Interviewer: What chemical problem does this site on the transcriptional regulatory protein LiaR, from Aurantimicrobium, pose?

Designer: It mixes greasy side chains with charged ones, so a binder must cover the former without stranding the latter. All structures and binding outcomes here are computed, not measured.

Interviewer: The target sequence is: MSTPNPISSQDDTTRFGYEEASKLELLTRRQFQILRGIAQGKSNKTIAQELGIKTNTVGNHLLTIYRDLEISEDQNQRVVAALMFHKVLR

The starting 91-residue minibinder is: HSNMELLEAFEKAKEEMRKGAKKAQAIHELIFVILSGRDEYVDNLPEGNKKKFYDVLYKLWELFFEAGDMSPEEGEKELEKIKEELLEVLQ

Its second and third helices face the target. The first trial makes H28R in helix 2, with W61F and F65M in helix 3. Good or bad for binding?

Designer: Very bad, by prediction. In the starting design, H28 hydrogen-bonds to target E25, W61 lies against target A21, L24, E25, F32 and V88, and F65 covers target T28, R29 and F32. The variant has no reliable pose, and no single change can be blamed.

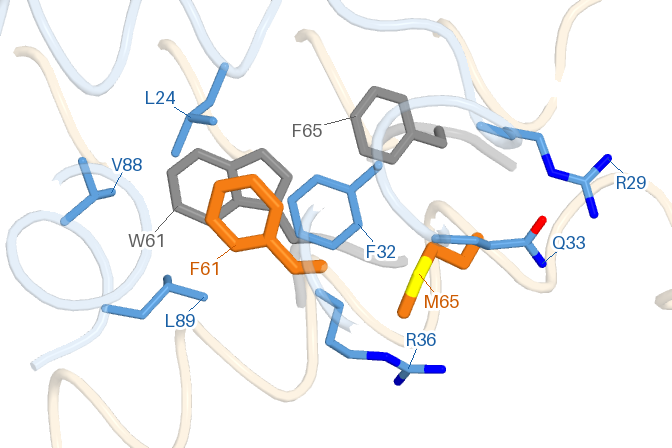
W61F and F65M near target L24, R29, F32 and V88, with old side chains gray, new ones orange and target residues blue. Throughout, dashed lines are the polar contacts of just the one model drawn; a bond that most other predictions lack is treated as absent in the text.

Interviewer: With H28R, F65M and, also in helix 3, E66D, would the binder lose grip?

Designer: No, its predicted grip tightens, making this the incumbent. R28 forms a salt bridge with target E25, where histidine offered a hydrogen bond. M65 keeps contact with target R29 and F32, and the shorter D66 preserves the salt bridge to that arginine. Binder E62 adds a backbone hydrogen bond there too. The new charge pair plausibly helps, but the changes share the credit.

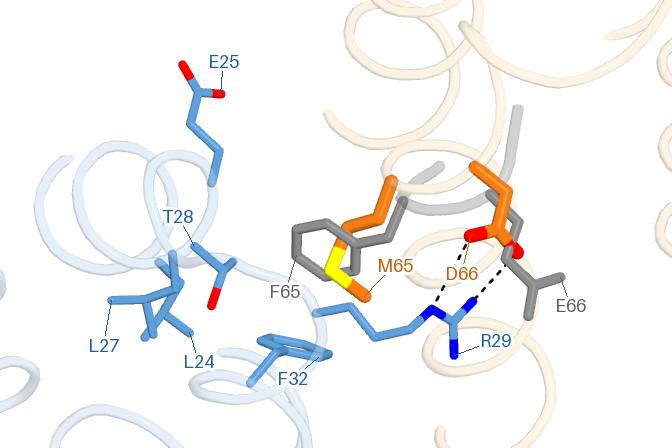
F65M and E66D near target T28, R29 and F32.

Interviewer: Is a variant with R38K, F64W and D66A a poorer binder than the incumbent?

Designer: Yes, far poorer in the prediction, with no dependable placement. R38, in helix 2, hydrogen-bonds to the backbone of target F16, K87 and V88, a spread lysine may struggle to match. But tryptophan also adds bulk where F64, in helix 3, meets target E25, and alanine removes D66's salt bridge.

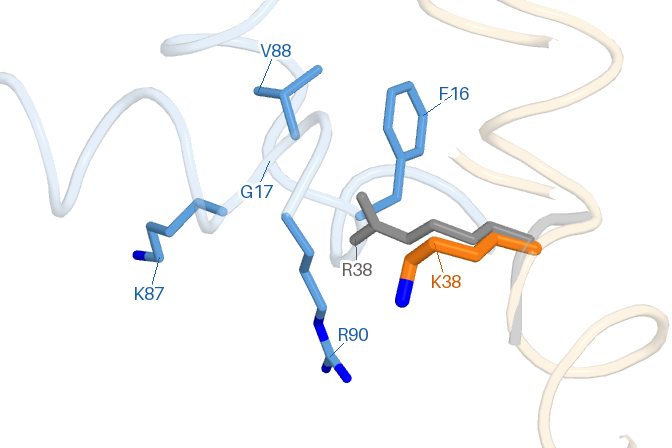
R38K laid onto the earlier pose, near target F16, K87 and V88.

Interviewer: Is R28F alone a gain or a loss?

Designer: Seemingly a large loss, as no convincing complex is predicted. Phenylalanine cannot form arginine's salt bridge with target E25, which suggests that this carboxylate needs a polar partner.

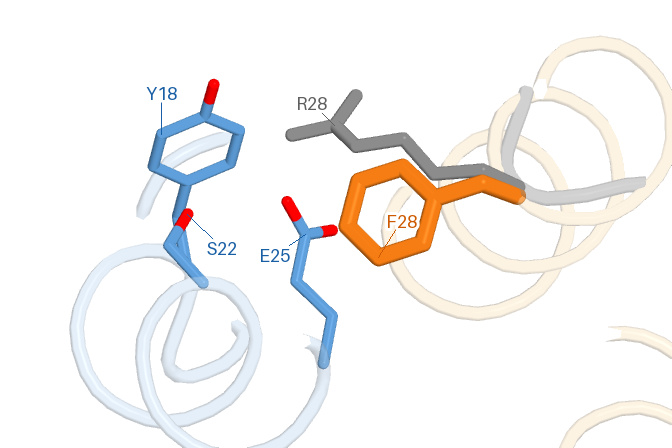
R28F laid onto the earlier pose, near target Y18, S22 and E25.

Interviewer: Do L35M, R38H and W61I make a weaker binder?

Designer: Yes, much weaker as modelled, and the pose becomes uncertain. L35, in helix 2, rests on target F16 and V88. Methionine is floppier there, histidine lacks R38's reach to the target backbone, and isoleucine covers less than W61's ring. Any of these could matter.

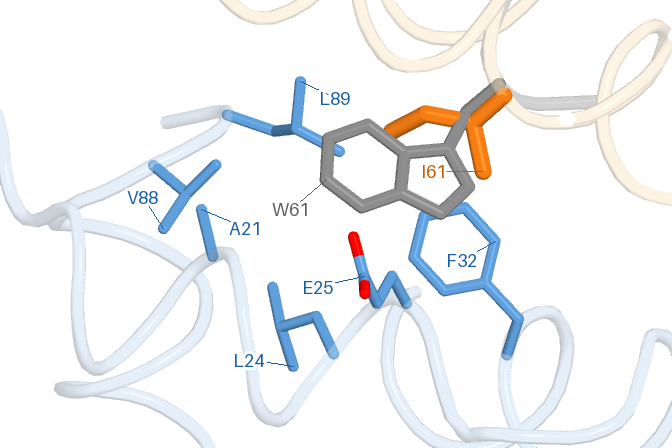
W61I laid onto the earlier pose, near target L24, F32, V88 and L89.

Interviewer: Can W61F by itself be regarded as beneficial?

Designer: Yes, it is predicted to be beneficial, and it is carried forward. The smaller ring gives up target A21 and L24 but keeps E25, F32, V88 and L89, so it may simply fit more comfortably. Binder E62 loses its backbone hydrogen bond but gains contact with target F32, and D66 now packs against target R29. This design differs from the first trial's variant only by E66D, a striking dependence on context that the contacts don't explain.

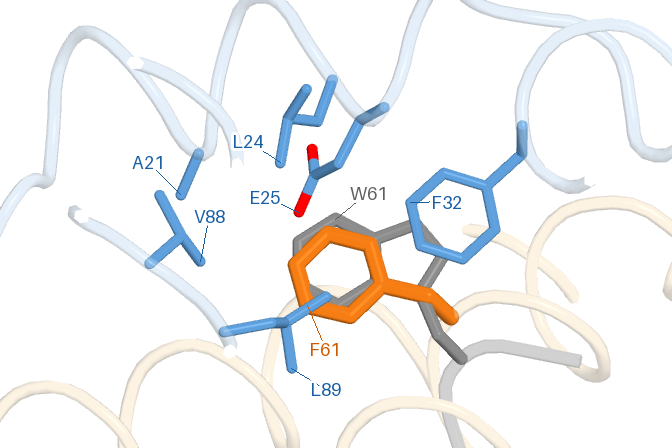
W61F among target A21, L24, E25, F32, V88 and L89.

Interviewer: Next come R28E, S36A and R38Q, all in helix 2. Good or bad?

Designer: Very bad, the prediction says, with no settled pose. Glutamate would face a like charge in target E25, and glutamine shortens R38's reach to the backbone. Binder S36 only grazes target F16 and Y18, so I suspect the lost arginines, though this trial cannot separate them.

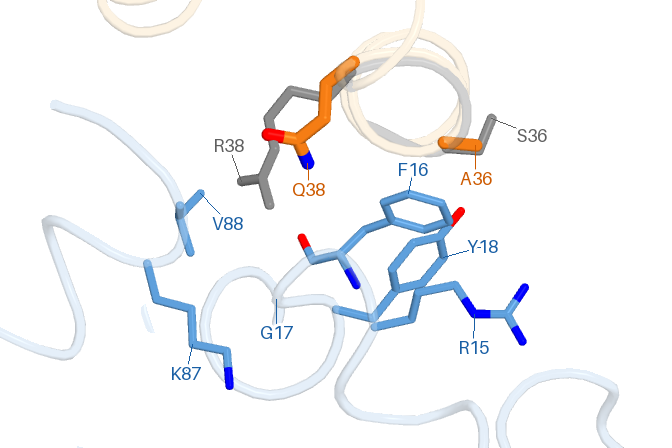
R38Q and S36A laid onto the earlier pose, near target F16, Y18, K87 and V88.

Interviewer: Would L35M, Y58F and D66E loosen the grip?

Designer: Yes, the computed grip loosens sharply, leaving no trustworthy pose. L35 touches target V88, Y58 in helix 3 lies against target F32, R36, F85 and L89, and D66 pairs with target R29. Each change is chemically mild, and those contacts don't reveal which one hurts.

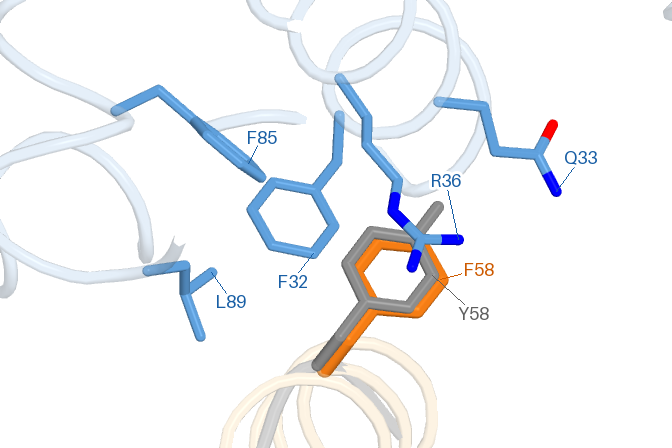
Y58F laid onto the earlier pose, near target F32, R36, F85 and L89.

Interviewer: Is the Y58W variant a poorer binder?

Designer: Yes, it is expected to be far poorer, and it finds no clear placement. Tyrosine sits between target R36 and the hydrophobic F32, F85 and L89. Tryptophan may be too wide for that space, and it also lacks the hydroxyl.

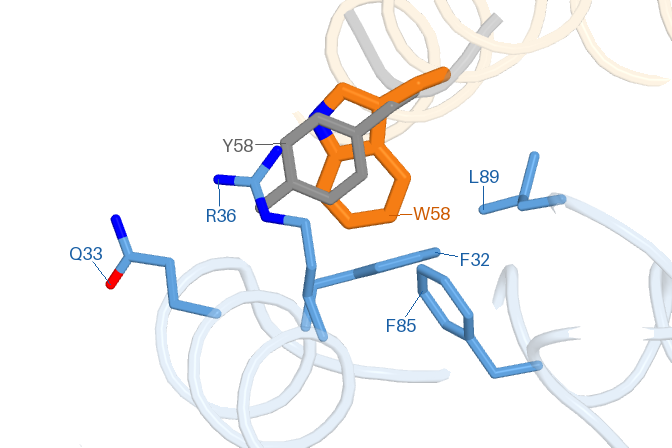
Y58W near target F32, Q33, R36, F85 and L89.

Interviewer: And S36A on its own, gain or loss?

Designer: Seemingly neither; a predicted wash, so serine stays. It brushes target F16 and Y18, while alanine brushes only F16. The hydroxyl appears to contribute little here.

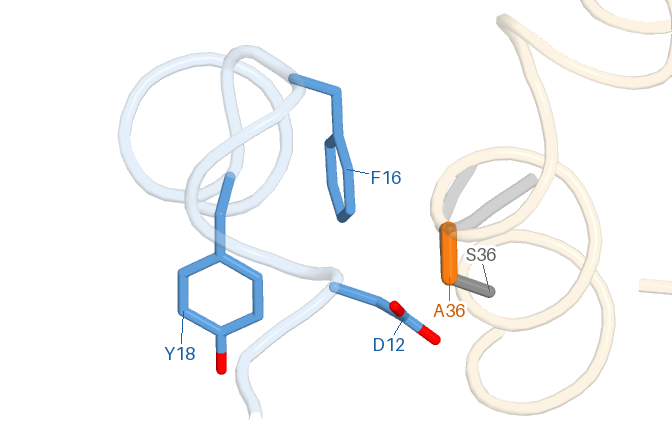
S36A near target D12, F16 and Y18.

Interviewer: Does E62L, in helix 3, weaken binding?

Designer: No, predicted binding is stronger, and this becomes the incumbent. Glutamate had a salt bridge with target R29 and touched target F32; leucine only packs against the arginine. Elsewhere, binder F32 and L35 gain contact with target F16, and R38 reaches the backbone of target R15, while Y58 loses target F85. Perhaps D66 supplies enough countercharge, leaving leucine to cover the arginine's hydrocarbon stem.

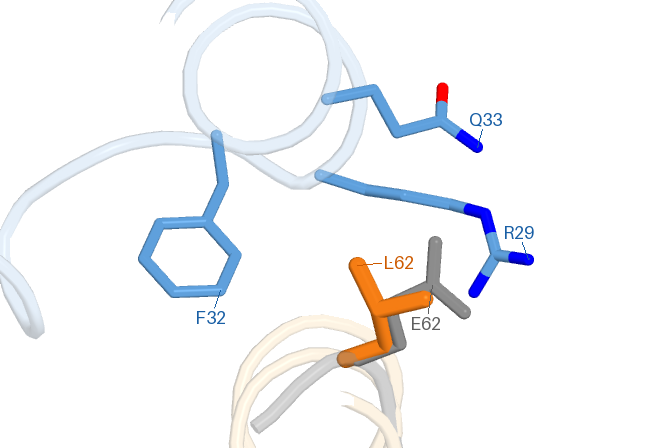
E62L near target R29, F32 and Q33.

Interviewer: Are L35K, L57V and F61N beneficial together?

Designer: No, they are predicted to be highly detrimental, with no credible pose. L35 covers target F16 and V88, L57 in helix 3 meets target L89, and F61 covers target F32, V88 and L89. Putting a charge and an amide against that greasy surface while shortening L57 probably undermines the packing.

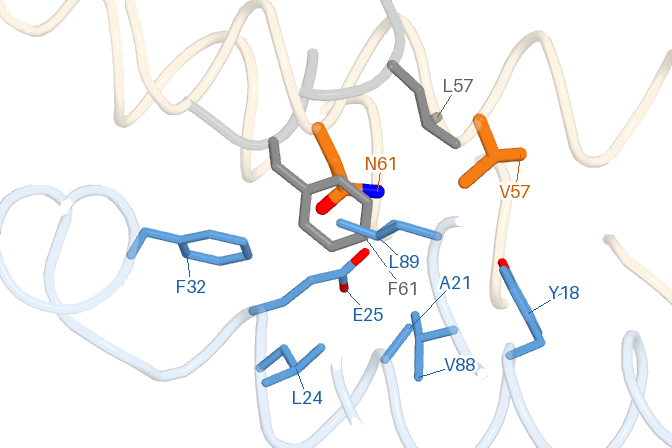
F61N and L57V near target F32, V88 and L89.

Interviewer: What about L35I, R38L and L57F, good or bad?

Designer: Very bad in the model, which cannot place the binder with confidence. Leucine cannot make R38's side-chain hydrogen bonds to the backbone of target R15, F16, K87 and V88, although it removes a like charge near target R90. The other changes reshape contacts with target F16, V88 and L89, so the cause stays open.

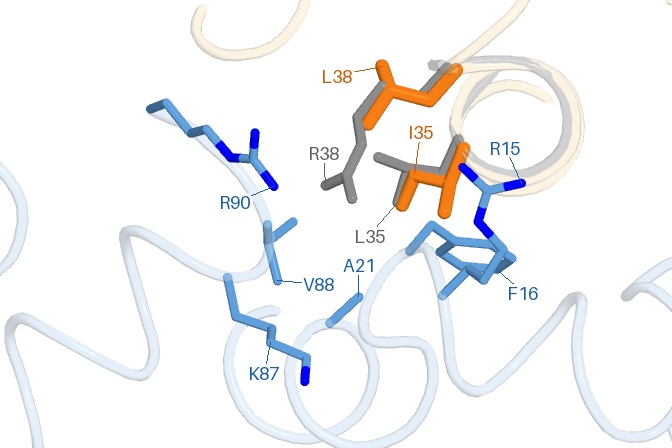
R38L and L35I laid onto the earlier pose, near target R15, F16, K87 and V88.

Interviewer: Would E29Q, in the binder's helix 2, cost any grip?

Designer: No, the predicted grip stays about the same, and the change is not kept. Neither side chain touches the target steadily. R38 loses its hydrogen bond to target R15, apparently at little cost.

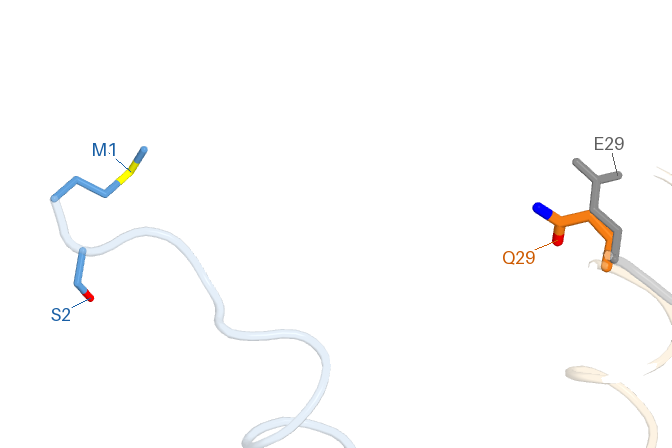
E29Q with target M1 and S2.

Interviewer: Is the F61K variant poorer than the incumbent?

Designer: Yes, far poorer by computation, with no firm pose. Lysine replaces a ring nestled against target F32, V88 and L89, and burying a charge among those side chains is likely to be costly.

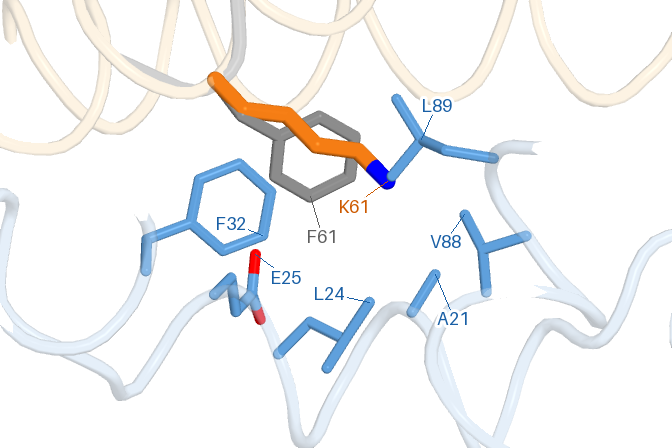
F61K laid onto the earlier pose, near target F32, V88 and L89.

Interviewer: Is R28Y a gain or a loss?

Designer: Seemingly a heavy loss, with no reliable complex predicted. Tyrosine can donate a hydrogen bond but cannot replace the salt bridge to target E25. As with phenylalanine, the bulky neutral ring may also fit badly.

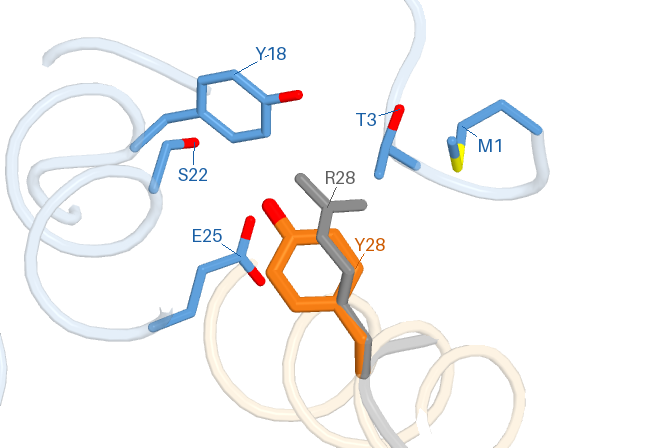
R28Y laid onto the earlier pose, near target Y18, S22 and E25.

Interviewer: Which design is best overall?

Designer: The one carrying H28R, W61F, E62L, F65M and E66D, which has a confident modelled interface and is predicted to bind far better than the start. Its sequence is: HSNMELLEAFEKAKEEMRKGAKKAQAIRELIFVILSGRDEYVDNLPEGNKKKFYDVLYKLFLLFMDAGDMSPEEGEKELEKIKEELLEVLQ

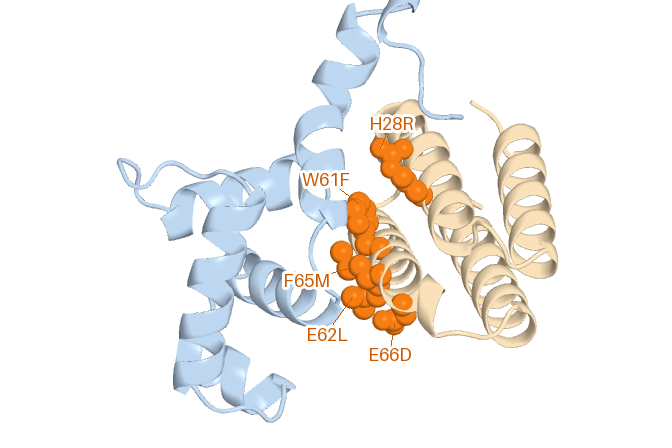
The whole final complex, with the target pale blue, the binder pale orange and the changed side chains as orange spheres.

Interviewer: What does this target want from a binder?

Designer: The predictions favor a hydrophobic center with well-placed polar partners around it. Binder F61, ahead of tryptophan in the improved background, covers target F32, V88 and L89, flanked by binder L35, L57 and Y58. Binder F32 and Y54, never varied, extend the packing to target Y18 and R90.

Around that center, they favor arginine at binder position 28 for target E25, and leucine at 62, methionine at 65 and aspartate at 66 around target R29. Binder R38 looks worth keeping for its hydrogen bonds to the target backbone, though it was only ever changed in company. Binder positions 29 and 36 tolerate the mild changes tried. The predictions argue against phenylalanine or tyrosine at 28, tryptophan at 58 and lysine at 61.